# Nanobody substitutions against a 4-oxalocrotonate tautomerase-like protein

The nanobody covered a surface of two helical stretches and nearby loops on its target, a 4-oxalocrotonate tautomerase-like domain-containing protein from Streptomycetaceae. This surface mixed aromatic and aliphatic side chains with several acidic ones. All structures and effects on binding described here were computed by a predictive model, and none was measured in a laboratory.

Target sequence: MPHIHIRHYPRDFTAEQLRAIDEAVTAAVTKTFATGEDTVSISVEPVSPEDWEAQVLSEIAARPDLLVKRPGYLNES

Starting nanobody (VHH): QVQLQESGGGLVQPGGSLRLSCAASGSTSSVVAYGWYRQPPGKQREWVATIFKNGNTEYADSVKGRFAISRDNAKNTVYLQMNDLKPEDTAVYYCNAMRLTGSSWGQGTQVTVSS

Folding the sequences together gives this model.
Amino acid sequence: MPHIHIRHYPRDFTAEQLRAIDEAVTAAVTKTFATGEDTVSISVEPVSPEDWEAQVLSEIAARPDLLVKRPGYLNES
Amino acid sequence: QVQLQESGGGLVQPGGSLRLSCAASGSTSSVVAYGWYRQPPGKQREWVATIFKNGNTEYADSVKGRFAISRDNAKNTVYLQMNDLKPEDTAVYYCNAMRLTGSSWGQGTQVTVSS
């Protein structure tokens, strides 16, 4: 019973964009988990940029073992 | 630590332009993103624009197409080009430097858009 919580910088999504997110994410999760589509839940939450460090980056720093994909802005150049 | 100093604020007529500057000093290599925020009179501070270390940019909807954030790495300076200014853009503008383990804020520069 996977739940996916997507946090992002503020922007408005159209219904078409939300459906595209649902289709792509649901397909990837159902395949990898070998589970049905109706077991998947997806939430999409805008996060204030002022709170991004405290909410998002702090979690990455606390549990780097959970991070599957490191964003490019955190890489050493 | 990172220190930030804003400049370039002032009084401008509606439809006018200003360029704000944010000079960064200290441990600037640790900064993952620079941002501009603003606090209108009697309102909460609100996000304006962000430029990430990799060069990507993000804008609040209220300023898209009118404002442009940029960076000069050689000068350790971040800019906010503000065009087609409106009375609702009147605020104290703050620069922010986001690091993995915290943020630094400038002191702010006043922008007033009035006829």
């Amino acid at each position: 019973m996977p739940h996916i919580h997507i946090r992002h910088y503020p922007r408005d999504f159209t219904a078409e964009q939300l459906r595209a997110i649902d289709e792509a994410v649901t397909a990837a999760v159902t395949k990898t988990f070998a589970t049905g589509e109706d077991t998947v839940s997806i939430s999409v939450e805008p996060v204030s940029p002022e709170d991004w460090e405290a909410q998002v980056l702090s979690e990455i720093a606390a549990r780097p073992d959970l991070l599957v994909k490191r964003p490019g802005y955190l890489n050493e150049s | 630590q990172v220190q930030l100093q804003e400049s370039g604020g002032g009084l401008v007529q509606p439809g006018g332009s200003l360029r704000l500057s944010c000079a960064a000093s200290g441990s600037t290599s640790s900064v993952v993103a620079y941002g501009w925020y603003r606090q209108p009179p009697g309102k909460q501070r609100e996000w304006v624009a962000t430029i990430f270390k990799n060069g990507n940019t993000e804008y609040a909807d209220s300023v898209k197409g009118r404002f442009a954030i940029s960076r000069d790495n050689a000068k350790n300076t971040v800019y906010l080009q503000m065009n087609d200014l409106k009375p609702e853009d009147t605020a104290v503008y703050y620069c922010n430097a986001m690091r993995l383990t915290g943020s630094s804020w400038g002191q702010g520069t006043q922008v007033t858009v009035s006829s």

Numbering runs sequentially along each chain and follows no antibody scheme. In the starting model, binder framework residues Y37, R45 and W105 surrounded target E50, while binder W47, T50, F52 and E58 gathered around target Y9. The binder's CDR1 and CDR2 loops met target Y73, and its CDR3 loop lay across target W52, E53, L57 and L74.

Each candidate was made from the parent sequence, meaning the best design up to that point. Its substitutions were carried forward only if it was predicted to improve on that parent.

## G102H

The predicted interface with G102H was likely worse than that of the parent sequence. Binder G102, in CDR3, had hydrogen-bonded through its backbone to target E53, but with histidine there the nanobody could not be placed reliably. The bulky ring may have been hard to accommodate where the loop approached the target helix.

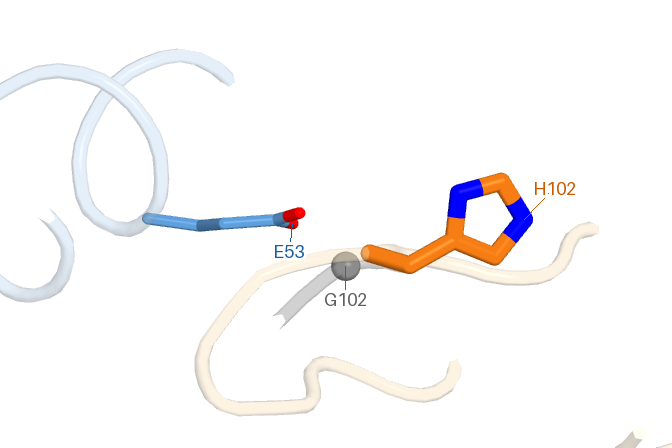
G102H beside target E53, with the old side chain in gray, the new one in orange and target residues in blue. Here and below, any dashes link polar atoms that lie close in one sampled model; the text follows the consensus of the predictions, so the two can differ.

## A33N and T101S

Modeling suggested that A33N with T101S loosened binding relative to the parent sequence. Binder A33 in CDR1 had made no consistent contact, and binder T101 in CDR3 had only grazed target E53. No dependable complex emerged for the candidate. Such sparse starting contacts neither explained the loss nor singled out one substitution.

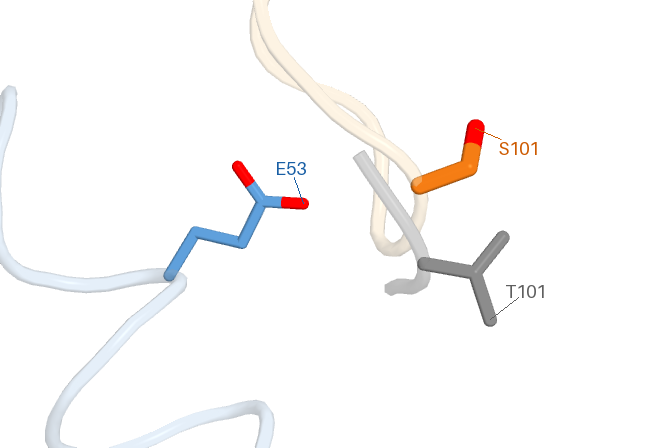
T101S near target E53.

## K53N and E58S

Together, K53N and E58S yielded what was predicted to be a looser binder. In the binder's CDR2, K53 had rested against target Y73 and E58 against target Y9, and the binding mode became uncertain once both were replaced. The shorter side chains may have offered less surface to the tyrosine rings, though their separate effects were unresolved.

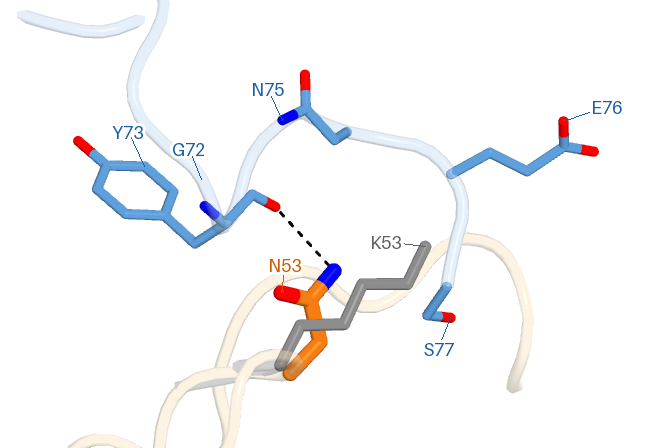
K53N with target G72, Y73, N75, E76 and S77.

## N54F

For N54F, the computed interface was likely poorer than the parent's. Binder N54, in CDR2, had made only glancing contact with target Y73, and the phenylalanine version had no well-defined position on the target. A neighboring tyrosine can offer aromatic stacking, but a large, rigid ring apparently did not suit this part of the loop.

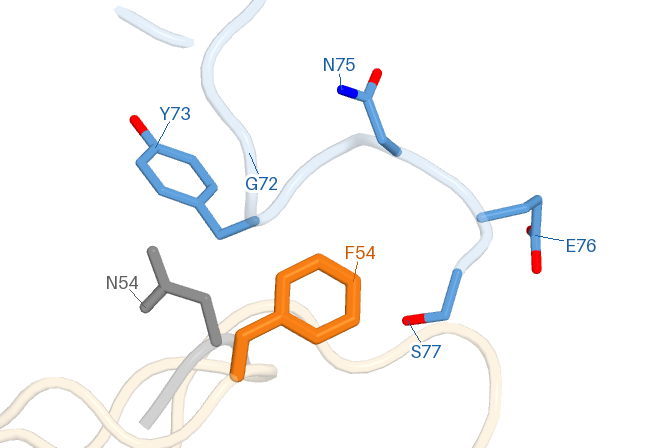
N54F alongside target G72, Y73 and N75 to S77.

## K53R

The modeled complex suggested that K53R tightened binding compared with the parent sequence. The binder's lysine had simply leaned on target Y73, whereas arginine formed hydrogen bonds to the backbone of target Y73, L74 and N75. Its guanidinium group carries several donors, which probably suited the carbonyl oxygens left exposed at the end of a helix. K53R was carried forward.

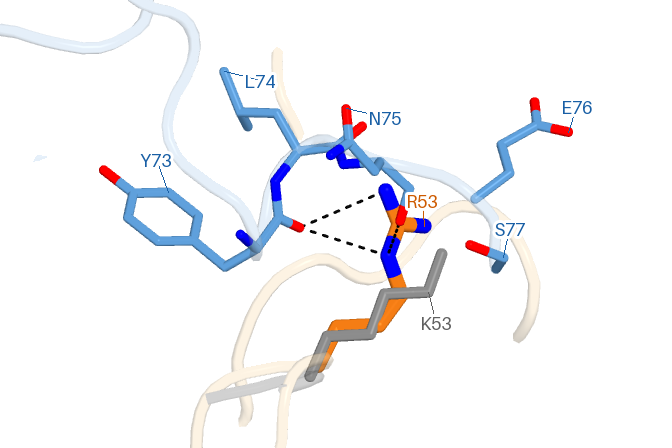
K53R with target Y73, L74, N75, E76 and S77.

## G102S and S103T

Applied to the new parent, G102S and S103T gave a tighter predicted binder. In the binder's CDR3, S102 kept the backbone hydrogen bond that glycine had made to target E53. Binder T103 added its own hydrogen bond to that glutamate, where serine had made no lasting contact. The extra bond was a plausible source of the gain, although neither substitution was tested alone. Both joined K53R in the parent sequence.

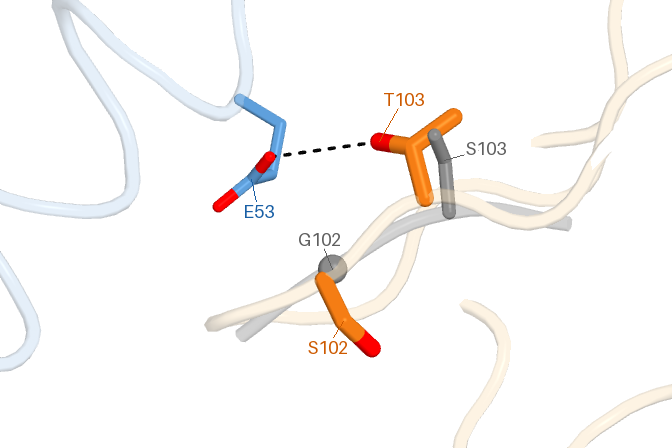
G102S and S103T next to target E53.

## N54K

The interface predicted for N54K was likely weaker than that of the parent sequence. Binder N54 lay against target Y73 in this parent, while lysine contacted target G72 instead. Farther away, binder Y37 lost a hydrogen bond to the backbone of target P49, hinting that the long side chain had altered how the nanobody was seated.

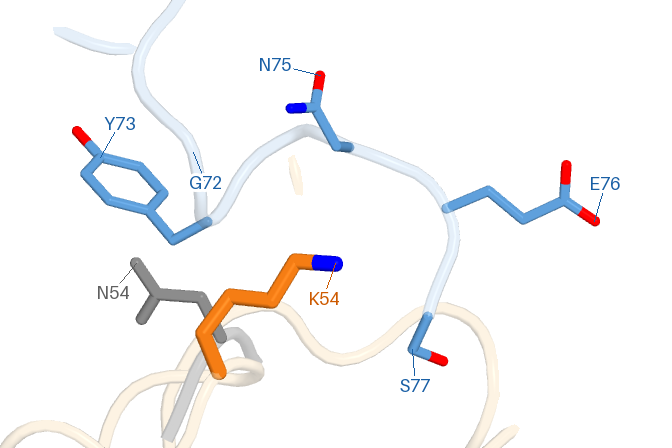
N54K near target G72, Y73 and N75 to S77.

## N54Y and T101S

According to the model, N54Y with T101S greatly loosened binding. Binder N54 had contacted target Y73, and binder T101 had brushed target E53 and A61, but the candidate gave no trustworthy arrangement to compare. The result fitted the earlier difficulty with a ring at binder position 54, although T101S could also have contributed.

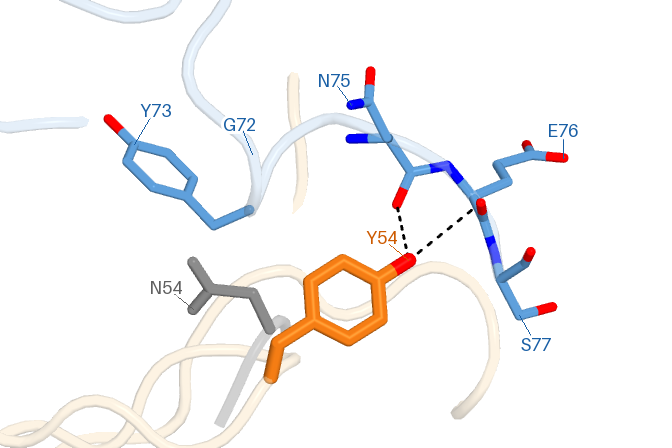
N54Y with target G72, Y73 and N75 to S77.

## N54D

N54D yielded a binder predicted to be about equivalent to the parent sequence. Aspartate kept the contact with target Y73 and also reached target G72, while binder R53 gained packing against the same tyrosine. Being nearly the size of asparagine, aspartate probably fitted the same space, and its charge brought no evident advantage. The parent kept N54.

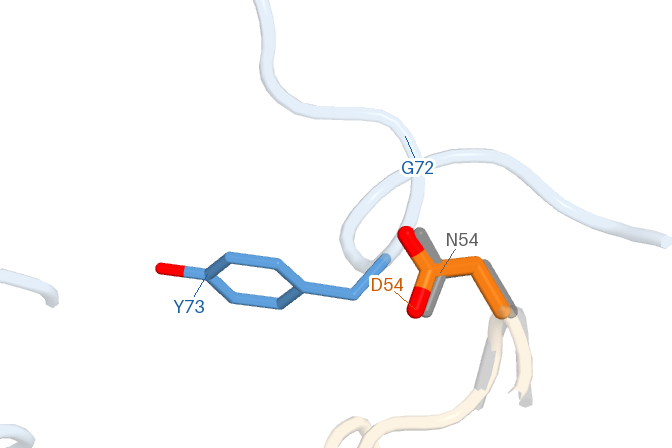
N54D beside target G72 and Y73.

## T50R

With T50R, the predicted interface was likely far worse than the parent's. Binder T50, in CDR2, had sat against target Y9, and the arginine version could not be positioned with confidence. Because binder W47, F52 and E58 also surrounded that tyrosine, there may have been little room for a long, charged side chain.

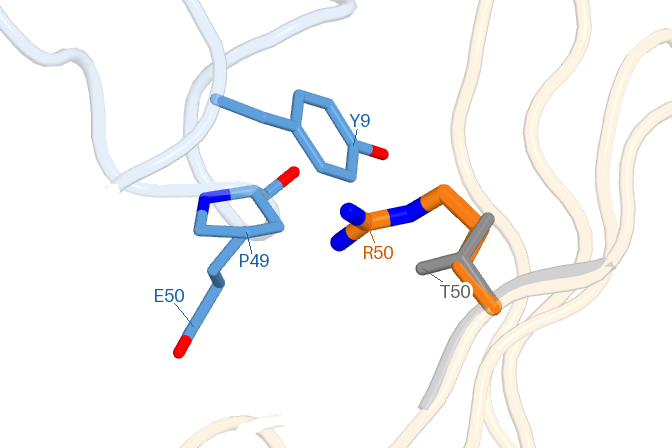
T50R laid onto the parent's pose, with target Y9, P49 and E50.

## R53N and S102H

The modeled complex indicated that R53N with S102H weakened binding. Binder N53 still hydrogen-bonded to the backbone of target Y73 and packed against that residue, but lacked arginine's bonds to target L74 and N75. Binder H102 only skimmed target E53, without serine's backbone hydrogen bond, and binder N54 lost contact with target Y73. Both loops gave up interactions, so either substitution could have been responsible.

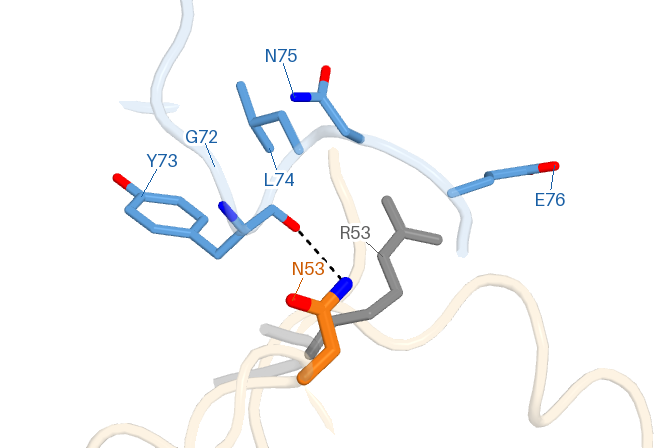
R53N with target G72, Y73, L74, N75 and E76.

## F52Y and R53Y

Combining F52Y and R53Y produced a much looser binder in the prediction. Binder F52 had bridged target Y9 and Y73, and binder R53 had held the target backbone from Y73 to N75. No reliable complex was obtained with the two tyrosines. A single hydroxyl was unlikely to replace arginine's several donors, but this candidate could not separate that cost from the effect of F52Y.

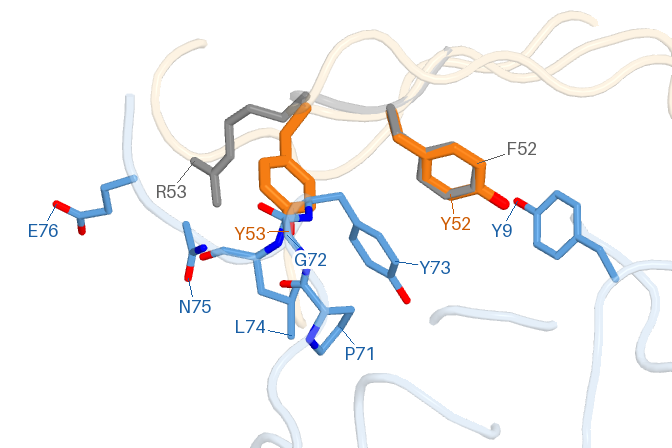
F52Y and R53Y laid onto the parent's pose, with target Y9 and P71 to E76.

## T103K

The computed interface for T103K was likely on a par with that of the parent sequence. Threonine's hydrogen bond to target E53 gave way to a salt bridge, and the lysine also bonded to the backbone of target E50. The cost of desolvating and ordering a flexible, charged side chain may have offset these interactions. The parent retained T103.

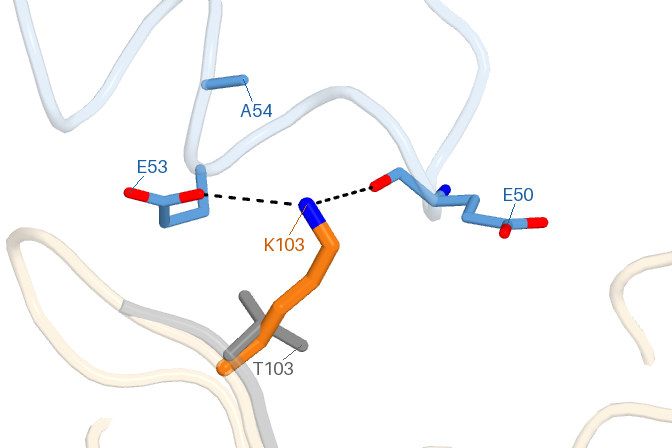
T103K with target E50, E53 and A54.

## N54G

Modeling suggested that N54G left binding essentially unchanged. Glycine gave up asparagine's contact with target Y73, while neighboring binder R53 gained packing against target Y73 and N75. The asparagine side chain therefore seemed dispensable, with small residues tolerated at this position and larger ones disfavored. The substitution was not carried forward.

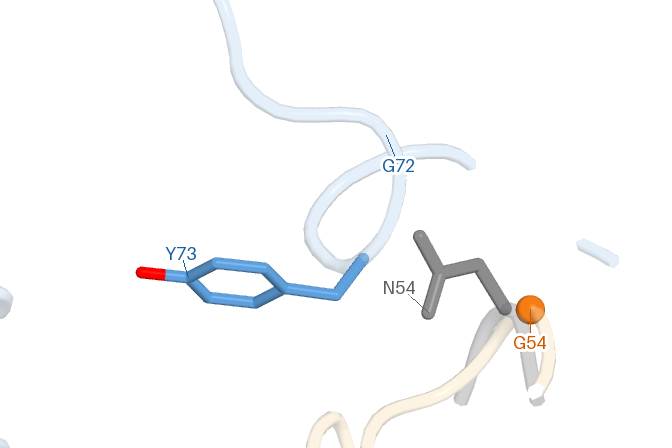
N54G near target G72 and Y73.

## L100Y and T101I

L100Y and T101I together yielded a binder expected to be far looser than the parent. In CDR3, binder L100 had nestled against target A61 and L74, while binder T101 had lightly touched target E53 and A61. The candidate's placement was uncertain. Tyrosine may have been too large or polar for that aliphatic patch, though a role for isoleucine could not be excluded.

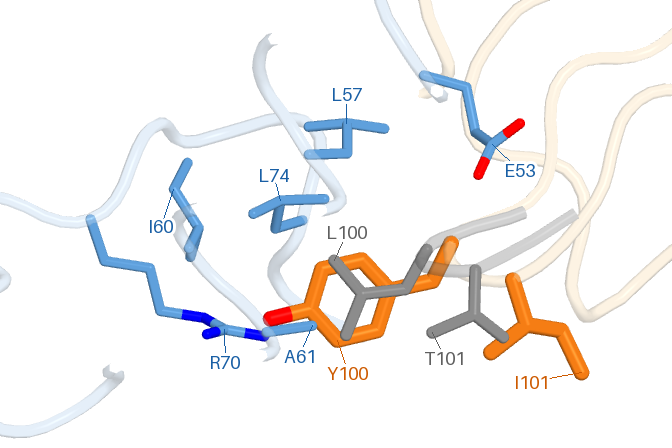
L100Y and T101I with target E53, L57, I60, A61, R70 and L74.

## A33L

The predicted interface with A33L was likely far better than that of the parent sequence. Alanine at this CDR1 position had made no persistent contact, and leucine only just reached target Y9 and W52. Elsewhere, binder R53 gained contact with target S77 and binder M98 with target E50, while binder S102 lost its backbone hydrogen bond to target E53.

These modest changes did not explain the size of the gain. Leucine may have filled space beside the two aromatic rings or steadied the binder's loops. A33L became part of the parent sequence.

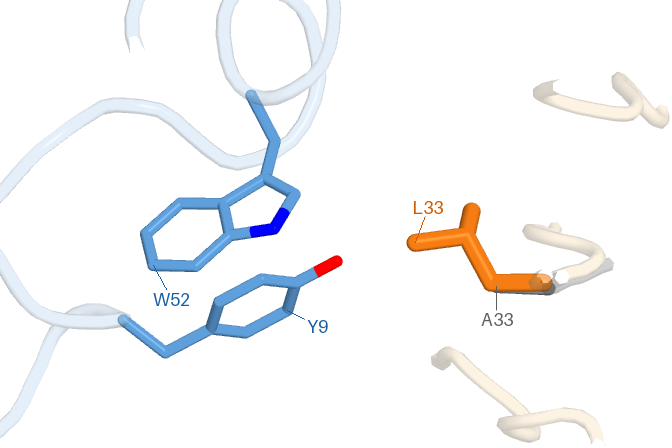
A33L with target Y9 and W52.

## F52L and S102R

The modeled complex pointed to much weaker binding for F52L with S102R. Binder F52 had touched both target Y9 and Y73, whereas leucine reached only Y73. Binder R102, like the serine before it, scarcely met target E53. Binder R53 also lost its bond to the backbone of target Y73, and binder M98 lost contact with target L57. Removing the aromatic bridge was a plausible cause, but F52L was not tested alone.

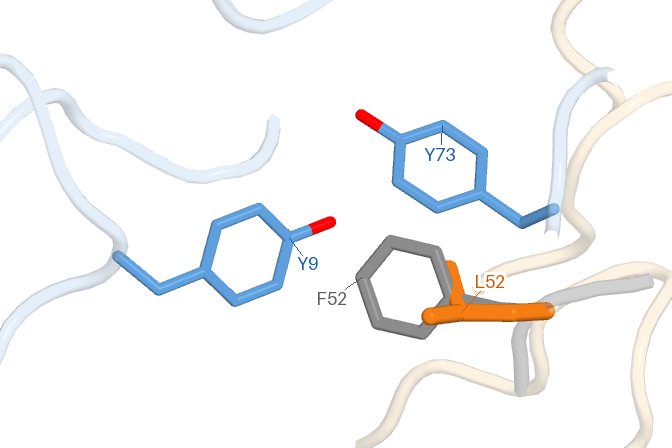
F52L with target Y9 and Y73.

## M98R and T103S

Introducing M98R and T103S gave a far looser predicted binder. In CDR3, binder M98 had packed among target E50, W52, E53 and L57, and binder T103 had hydrogen-bonded to target E53. The model found no convincing fit for the candidate. Despite the nearby glutamates, arginine may have been a poor match for the nonpolar surface under the methionine, although the share due to T103S was unknown.

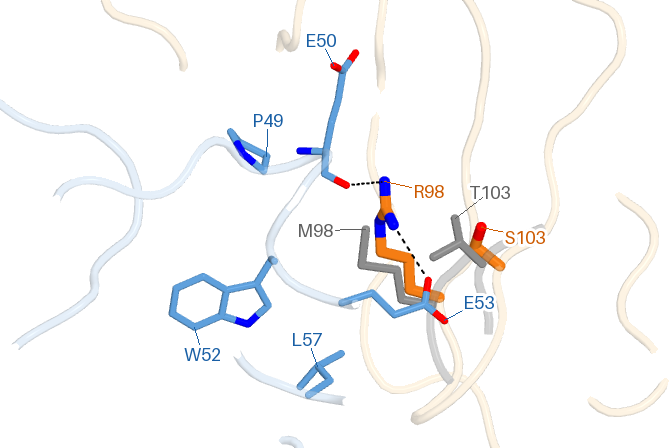
M98R and T103S with target P49, E50, W52, E53 and L57.

## F52Y

For F52Y alone, the computed interface was likely far worse than the parent's. Binder F52 had spanned target Y9 and Y73, and adding one hydroxyl left the binding mode unresolved. This suggested a snug site with no room or no hydrogen-bonding partner for the extra oxygen. F52Y might therefore have been enough to account for the earlier loss with R53Y, though that candidate had a different parent.

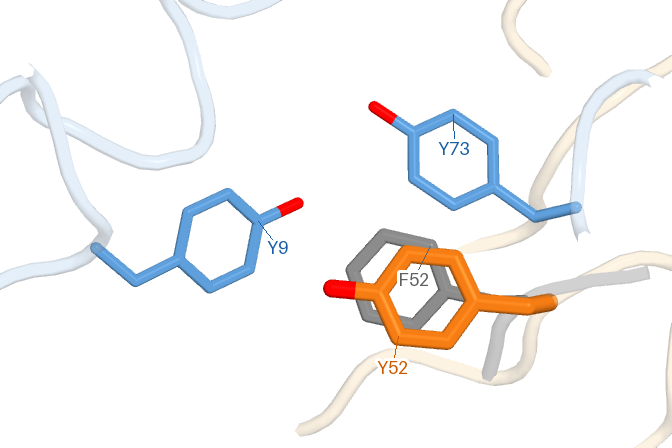
F52Y beside target Y9 and Y73.

## A33L, K53R, G102S and S103T combined

The best design overall carried A33L, K53R, G102S and S103T. It was predicted to bind far better than the starting nanobody, and its interface was modeled with moderate confidence.

Final sequence: QVQLQESGGGLVQPGGSLRLSCAASGSTSSVVLYGWYRQPPGKQREWVATIFRNGNTEYADSVKGRFAISRDNAKNTVYLQMNDLKPEDTAVYYCNAMRLTSTSWGQGTQVTVSS

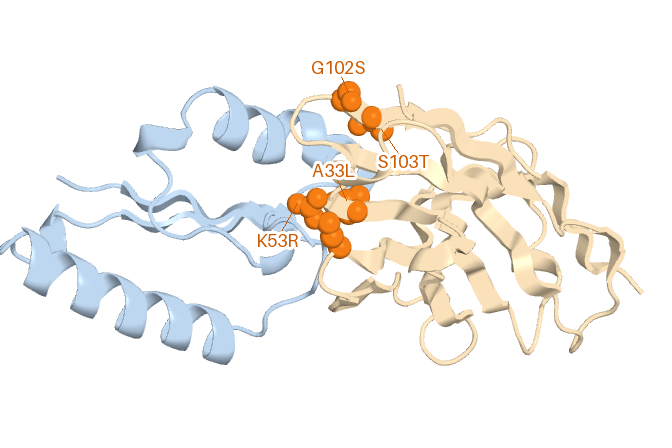
The whole final complex, with the target in pale blue, the binder in pale orange and the side chains that differ from the start as orange spheres.

## What the predictions favored

Around target Y9 and Y73, the predictions favored phenylalanine at binder position 52 to span both tyrosines, and a compact threonine at 50, which hydrogen-bonded to target Y9 in the final model. They preferred arginine at binder position 53 to engage the target backbone from Y73 to N75. Leucine at binder position 33 brought the largest predicted gain despite its light contacts.

Along the helix bearing target E53, the best model used nonpolar binder M98 and L100 for packing and a hydrogen-bond donor at binder position 103, where threonine and lysine fared alike. Binder Y37, R45 and W105 held target E50, binder W47 covered target Y9, P10 and P49, and binder V32 met target Y73 and L74, but none of these five was varied.

The predictions argued against large side chains at binder position 54, arginine at 50, tyrosine at 52 and histidine at 102. Leucine at 52, arginine at 98 and tyrosine at 100 also looked unfavorable, though only as members of paired substitutions.